Side-chain changes in a minibinder against ribonuclease P protein

The target is the ribonuclease P protein component from Flavobacteriaceae.

Target sequence: MKLTLGRNKKLKSKKATDQLFSSGSSMRKGPLRVVYFIESQGGEHQIGVSVGKRFFKSAVDRNRIKRLMRESYRLHQELLPVSEAVHLKAMFIYQSGKMPDYDYIESLTKKLLKELTKKVAS

Starting sequence of the 74-residue minibinder: EEEPSELFEKLSEENQDKFIQFALRNFGGLAAVKLALGDYEVIHGEEEELEELSEEEKEEDREELRAYGKKLLQ

This is the structural model for those sequences.
Amino acid sequence: MKLTLGRNKKLKSKKATDQLFSSGSSMRKGPLRVVYFIESQGGEHQIGVSVGKRFFKSAVDRNRIKRLMRESYRLHQELLPVSEAVHLKAMFIYQSGKMPDYDYIESLTKKLLKELTKKVAS
Amino acid sequence: EEEPSELFEKLSEENQDKFIQFALRNFGGLAAVKLALGDYEVIHGEEEELEELSEEEKEEDREELRAYGKKLLQ
Repeated sequence: MKLTLGRNKKLKSKKATDQLFSSGSSMRKGPLRVVYFIESQGGEHQIGVSVGKRFFKSAVDRNRIKRLMRESYRLHQELLPVSEAVHLKAMFIYQSGKMPDYDYIESLTKKLLKELTKKVAS
Repeated sequence: EEEPSELFEKLSEENQDKFIQFALRNFGGLAAVKLALGDYEVIHGEEEELEELSEEEKEEDREELRAYGKKLLQ
């Protein structure tokens, strides 16, 4: 049927999927990783954050770290400007058992944003 | 049945990257990655890009994520 009702139509392109798994689309600065994919269409970047559950079992602690990551990105998002040619889908993941302070997260975030900008240079 | 996010936490870092990349490419972006990671927050971008999924559609995506996650654990 029209059972594929606009569900993100990547189901039929296994060849493209296989190529991406070989691309090495991730970077790390200390405990902060970013895993990303570059779309060949301009527009707003899609940015998410996550904290490894095996490192912080308390949801309160994970939410605190996510707030630091959110604030850090929002204050420095100009380092990753909008492009008319491409946009990123990116997930920043904090994976360490050490509770970070804001300055630490901020420094790592800025470094990753600068590297990401090199990947999306228009 | 094990949730995709429980499988994710068992993976090596390299395979975690593959799992996230799979979700990003095959399920329409960061909103679908919630099914893969469970504990995430979209902080910028189009949450509205994805139509509201039915519970049946979400479960189909979970099954694909489970299958891929189990493959990566082997």

All structures and outcomes described here are predictions from a structural model, plausible but not confirmed by measurement.

The first variant, I43V+L50F, comes out level with the starting design in the prediction. Binder I43 lies in a strand, pairs its backbone with target I47 and rests against target I47, V49, R70 and Y73. The smaller valine keeps all of this and also meets target G48, while binder loop position 50 has no lasting contact with either side chain. The starting design remains the incumbent, the best design so far and the one from which each variant is made.

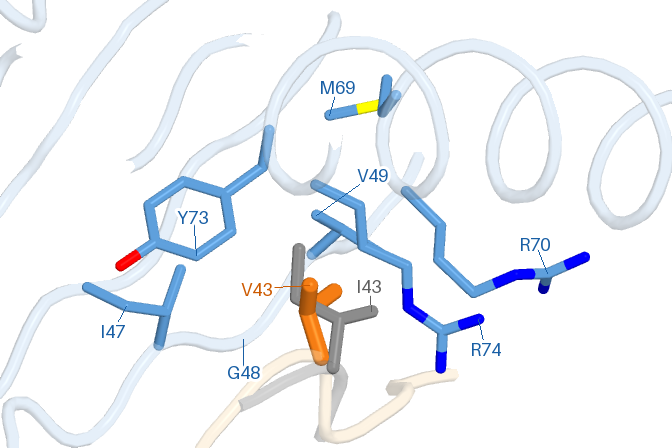
I43V among target I47, V49, R70 and Y73, with the old side chain in gray, the new one in orange and target residues in blue. The close-ups each come from a single predicted structure, whose polar contacts are dashed; a bond that most other predictions lack is treated as absent in the text.

K58E is computed to be neutral and is not kept. The change reverses a charge in the binder's fourth helix, but neither lysine nor glutamate engages the target, which probably explains the indifference.

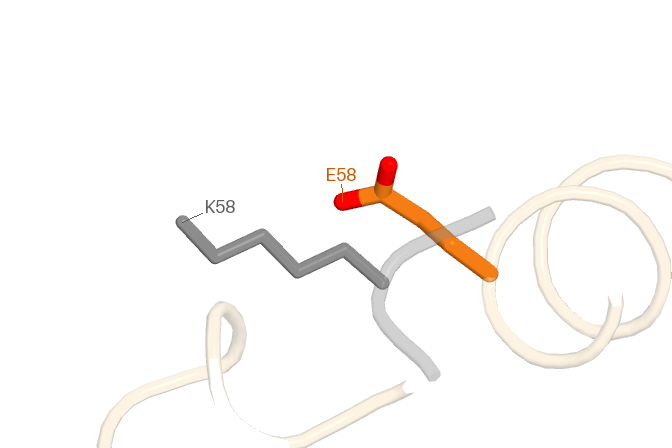
K58E, with no target residue close enough to be drawn.

L11V leaves predicted binding essentially unchanged. This binder loop residue only grazes target R54, and the shorter valine does the same, so the incumbent stands.

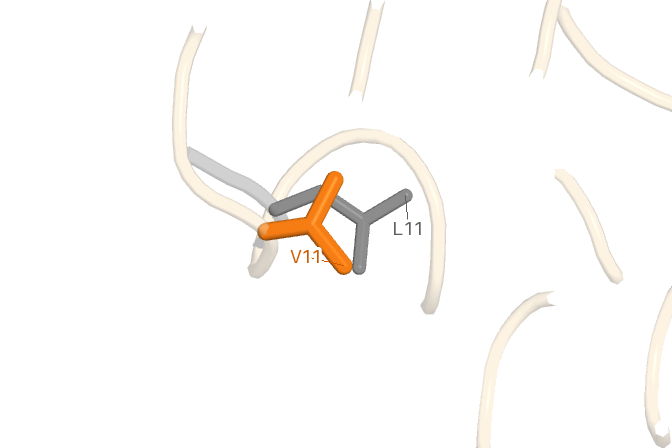
L11V, with no target residue within drawing range.

L30F+D61M is predicted to boost binding and becomes the incumbent. In the binder's third helix, F30 lies against target Q46 and I47, as leucine did. In the fourth helix, M61 gives up the aspartate's salt bridge to target R7 and finds no new partner. Elsewhere, binder R25 gains contact with target F21, and binder L24 loses contact with target Y36. A broad aromatic ring may cover the target strand better than leucine, but neither change is tested alone, so the credit belongs to the pair.

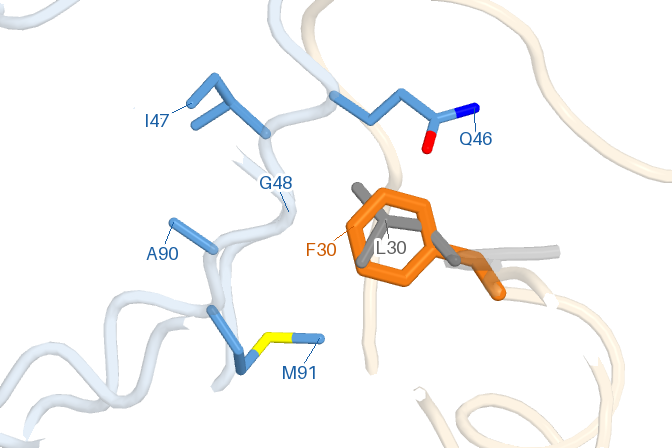
L30F beside target Q46, I47, G48, A90 and M91.

I43R is predicted to destabilize the complex severely and is rejected. Arginine preserves the backbone pairing with target I47, but its side chain meets only target Y73, abandoning I47, V49 and R70. The neighboring binder H44 also loses its backbone bond to target I47 and its contact with Y73. A long, positive side chain seems ill suited to a largely nonpolar site bordered by target R70, and the disturbance appears to spread along the binder strand.

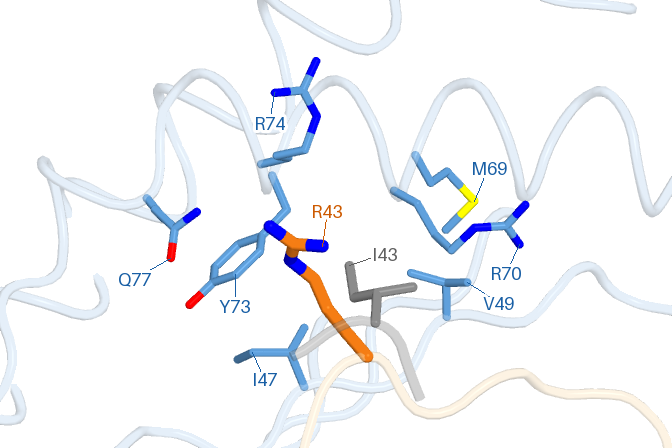
I43R with target I47, V49, R70, Y73 and Q77.

Q21L comes out ahead in the prediction and is carried forward. In the binder's second helix, glutamine touches target F21 and V35 and hydrogen-bonds to the backbone of target S25 and Y36. Leucine retains only the V35 contact, and binder I20 loses touch with target I93. These losses do not explain the gain, although a nonpolar side chain may be cheaper to bury beside a valine than an amide, which must first shed water.

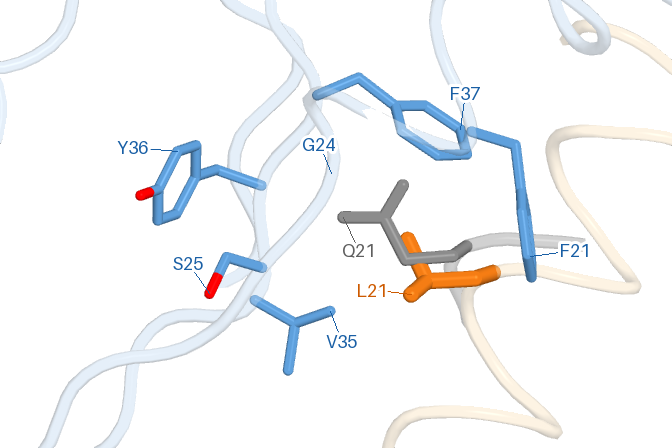
Q21L near target F21, S25, V35 and Y36.

S5D+V42W is computed to be unfavorable, and neither change is kept. In the binder's first helix, D5 forms a salt bridge with target K53, where serine had no partner. In the binder strand, V42 brushes target I47, G48 and R70, whereas tryptophan leans on target Q46. The bulky ring may fit poorly beside the paired strands, but this variant alone cannot separate the two changes.

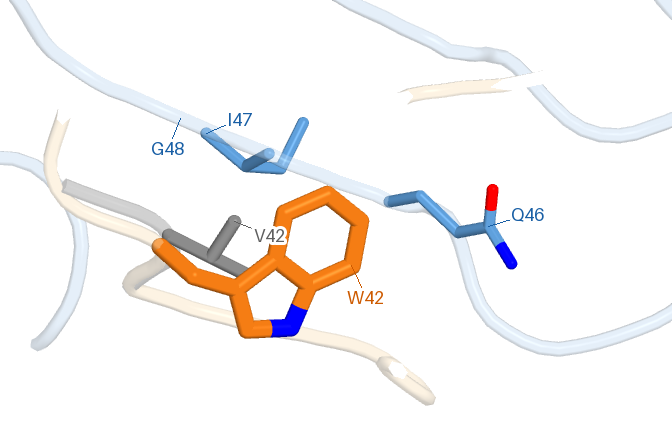
V42W next to target Q46, I47 and G48.

D39Y is predicted to diminish binding, so aspartate stays. From its binder loop, D39 forms salt bridges with target R62 and K66. Tyrosine keeps the backbone hydrogen bond to target S50 and the contact with target K53, but forfeits the bridges, and binder E9 loses its bond to the K53 backbone. Binder I20 and F30 gain some packing, evidently without compensating. The likely reading is that this basic patch of the target prefers a negative charge.

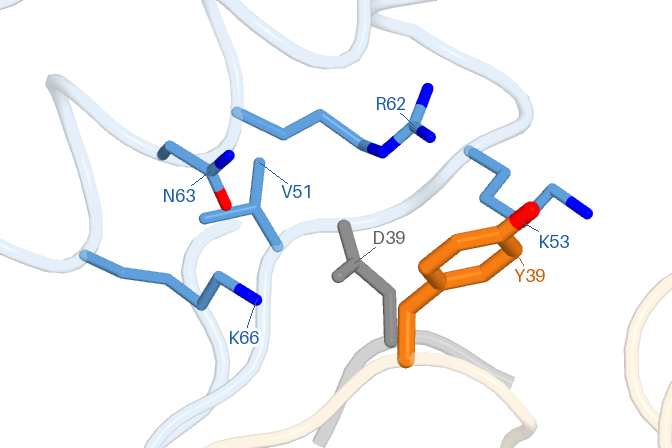
D39Y with target K53, R62, N63 and K66.

E41V comes out behind in the prediction and is dropped. The glutamate, in the binder strand, pairs its backbone with target V49 and forms a salt bridge with target R70. Valine maintains the pairing but exchanges the bridge for contact with target K66. The cost could come from the missing charge or from placing a short, nonpolar side chain between basic residues.

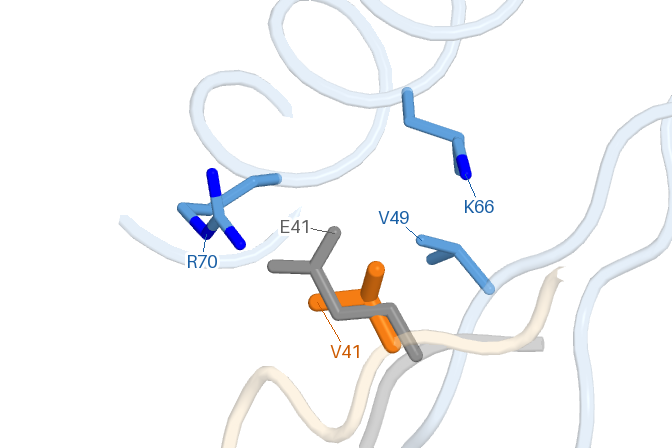
E41V facing target V49, K66 and R70.

With E60N, predicted binding is about the same and the incumbent holds. E60, in the binder's fourth helix, has only a glancing contact with target R7, which asparagine lacks. New contacts elsewhere, of binder F22 with target T17 and binder F30 with target I47, bring no evident benefit.

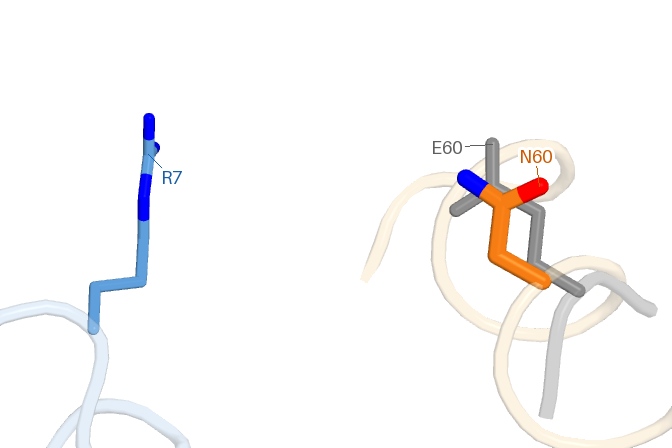
E60N near target R7.

S5D+E46T is computed to be neutral and is set aside. Binder D5 again bridges to target K53, while binder loop position 46 skims target Q46 as either glutamate or threonine. The added salt bridge thus yields no visible advantage. Because S5D is tolerated here, V42W is the likelier cause of the earlier setback with S5D+V42W.

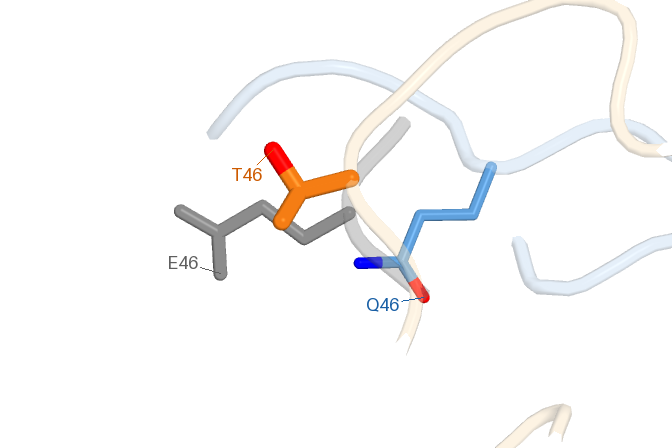
E46T beside target Q46.

H44I is predicted to destabilize the complex, and histidine is retained. In the binder strand, both residues pair with the backbone of target I47 and lie against target I47 and Y73. Histidine also hydrogen-bonds to target E44, which isoleucine can merely touch. Farther away, binder E9 loses its bond to the backbone of target K53. The result suggests that this position benefits from a polar group able to partner the target carboxylate.

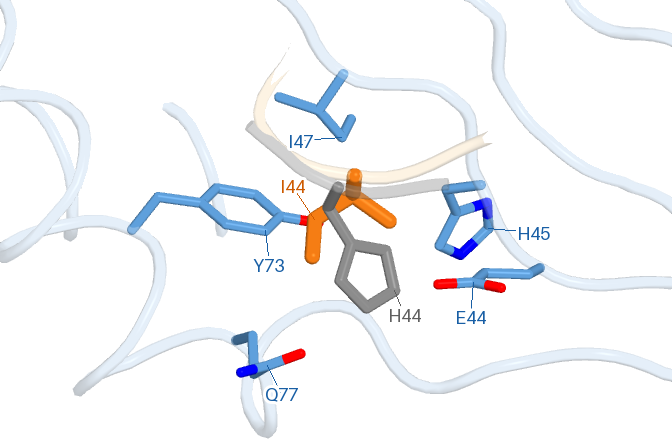
H44I with target E44, H45, I47 and Y73.

Y40M is computed to be favorable and joins the incumbent. The tyrosine, in the loop before the binder strand, hydrogen-bonds to the backbone of target G48 and touches target G48, V49 and M91. Methionine keeps only the M91 contact. Meanwhile, binder I20 gains contact with target I93 and binder F30 with target I47, and binder D39 no longer nestles against target R62. A slimmer, flexible side chain may let the surrounding nonpolar surfaces settle together, though the contacts at position 40 do not themselves explain the improvement.

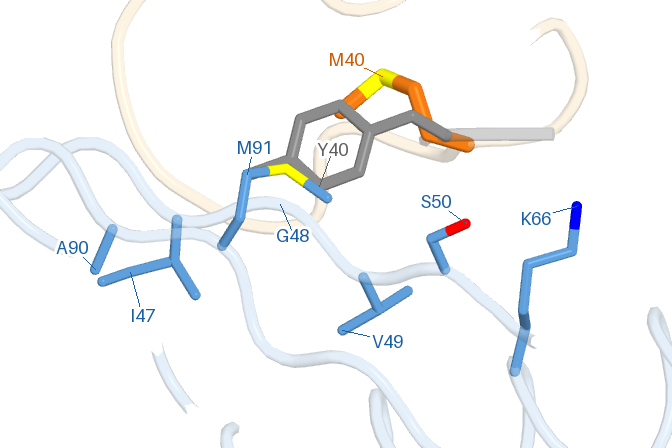
Y40M among target G48, V49, S50 and M91.

N26I makes no appreciable difference to the prediction and is not adopted. In the binder's second helix, asparagine touches target S13, whereas isoleucine turns to target L11 and L20. Binder Y68 also reaches target T17. The new hydrophobic partners suit isoleucine chemically, but the exchange appears to be an even one.

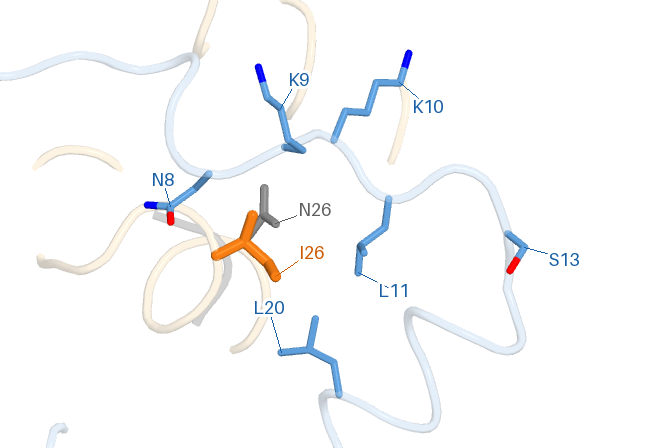
N26I near target L11, S13 and L20.

L24D+E41F comes out far behind in the prediction and is discarded. Binder L24, in the second helix, rests against target K89; aspartate keeps that contact, adds a salt bridge to it and reaches target F37. Binder F41 retains the backbone pairing with target V49 but replaces the bridge to target R70 with packing against target V49, N63 and K66. Binder D17 also draws away from target R33 and V35, and binder E9 loses its bond to the backbone of target R54. A penalty for a hydrophobic residue at 41 would agree with E41V, but the new charge at 24 may contribute as well.

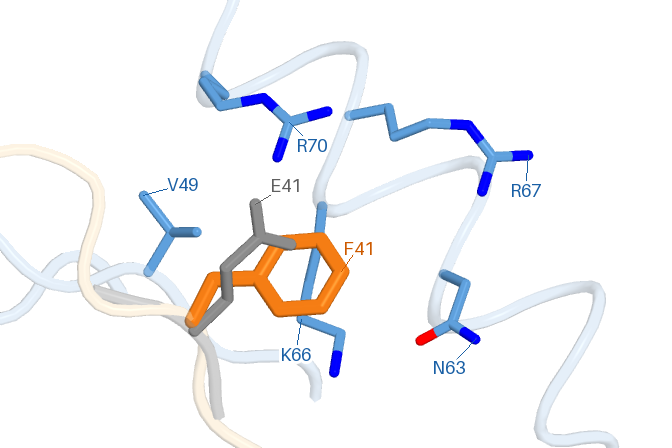
E41F with target V49, N63, K66 and R70.

I20M+L24V is predicted to diminish binding, leaving the incumbent in place. Both changes lie in the binder's second helix. M20 covers target V35, M91 and I93 just as isoleucine does, and V24 adds target F37 to leucine's contact with target K89. Elsewhere, the backbone of binder G28 loses its bond to target K89, that of binder D39 switches from target S50 to K66, and binder D17 packs less against target R33. Altered side-chain shapes may shift how the helix is seated, but neither change can be singled out.

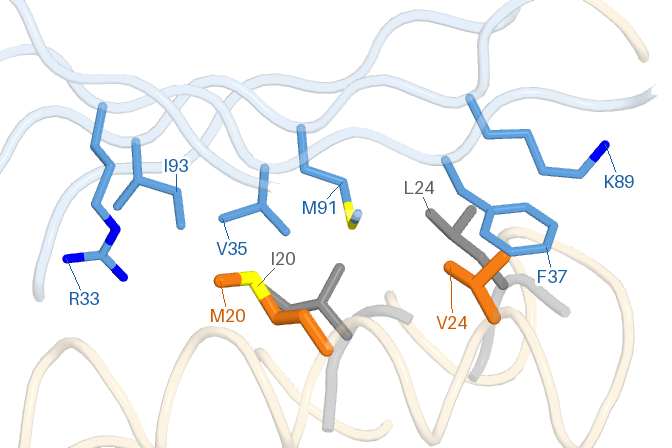
I20M+L24V against target V35, F37, K89, M91 and I93.

E41Q is computed to be neutral, so glutamate remains. Glutamine preserves the backbone pairing with target V49 and loses the salt bridge to target R70 at no apparent cost. Loss of charge is therefore an unlikely sole explanation for E41V or L24D+E41F. Taken together, the variants suggest that binder position 41 favors a flexible polar side chain, charged or not.

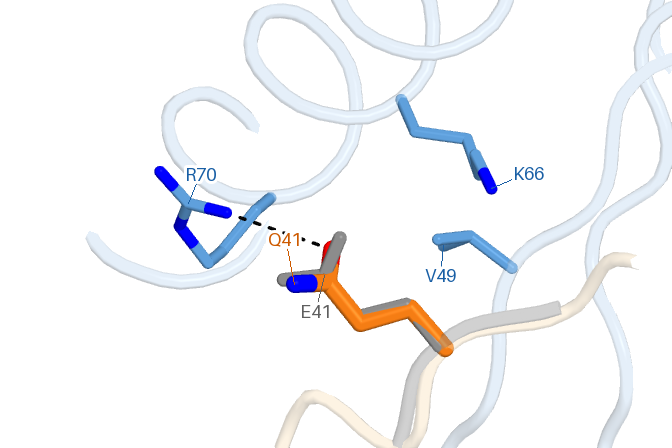
E41Q facing target V49, K66 and R70.

E13I ties with the incumbent in the prediction and is not carried forward. In the binder's second helix, glutamate forms salt bridges with target R28 and R33, whereas isoleucine simply lies against R33. These bridges appear dispensable, perhaps because water competes effectively for the charged groups.

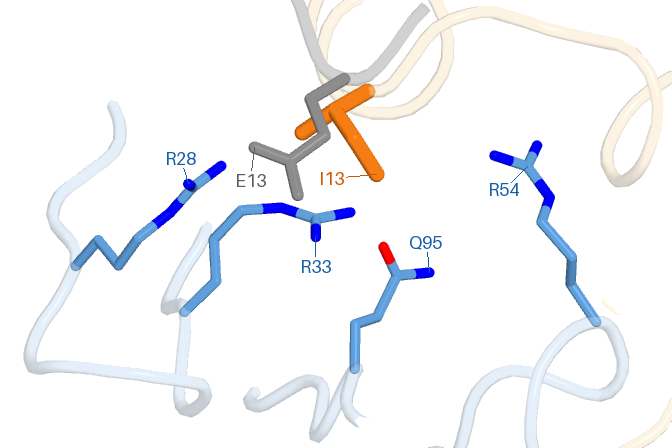
E13I near target R28, R33, R54 and Q95.

I43F is computed to be strongly unfavorable, and isoleucine stays. Phenylalanine has the same backbone pairing and the same target neighbors, I47, V49, R70 and Y73, while the adjacent binder H44 loses its hydrogen bond to target E44. The contacts alone hardly account for so large an effect. With valine tolerated and arginine heavily penalized, the site probably calls for a compact aliphatic residue, and the beta-branching of isoleucine and valine may also help hold the strand's shape.

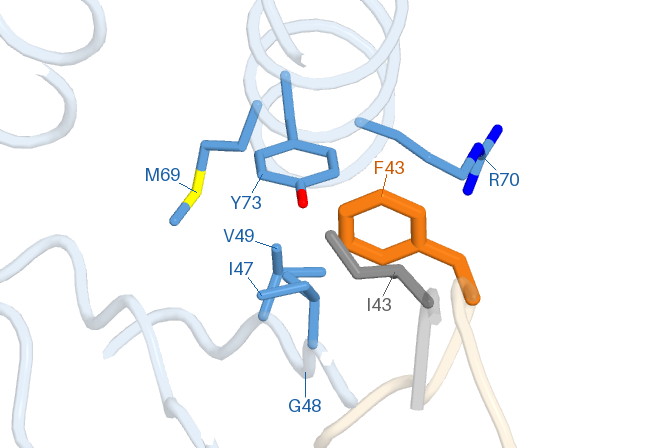
I43F among target I47, V49, M69, R70 and Y73.

The best design overall carries Q21L+L30F+Y40M+D61M. It comes out far ahead of the starting design in the prediction, and its interface is modelled with confidence.

Final sequence: EEEPSELFEKLSEENQDKFILFALRNFGGFAAVKLALGDMEVIHGEEEELEELSEEEKEEMREELRAYGKKLLQ

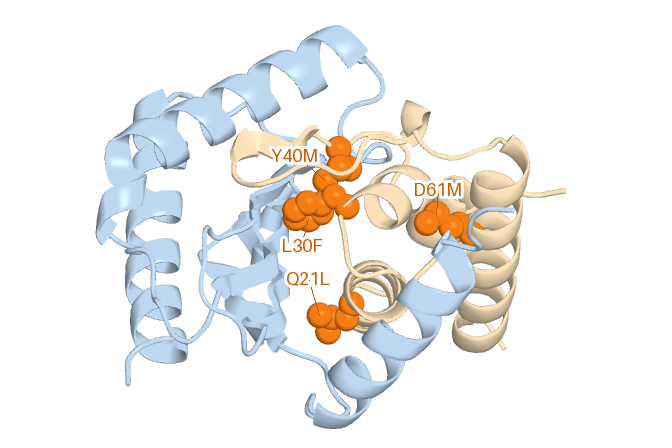
The whole final complex, with the target in pale blue, the binder in pale orange and the side chains that differ from the start as orange spheres.

The predictions favor a binder whose strand, at positions 41 to 44, pairs with the backbone of target I47 and V49. Along that strand they prefer a polar glutamate or glutamine at 41, a compact isoleucine or valine at 43, and a hydrogen-bonding histidine at 44. Just before it, they favor aspartate at binder position 39, facing target R62 and K66. The target sheet around V35, I47, M91 and I93 is best matched by nonpolar binder residues: I20, L21, F30, V33 and M40. Of these, L21 and M40 are supported by single changes, whereas F30 is supported only together with M61.

The features to avoid in the binder, by the same predictions, are a large or positively charged residue at 43, hydrophobic replacements at 41 or 44, loss of the acid at 39 and probably a bulky ring at 42. I20 and L24 are safest left alone, although they are varied only in combined changes. Salt bridges from binder positions 5, 13 and 41 appear to add little, so the fit of a side chain to its site is a better guide to predicted binding than the mere presence of another contact.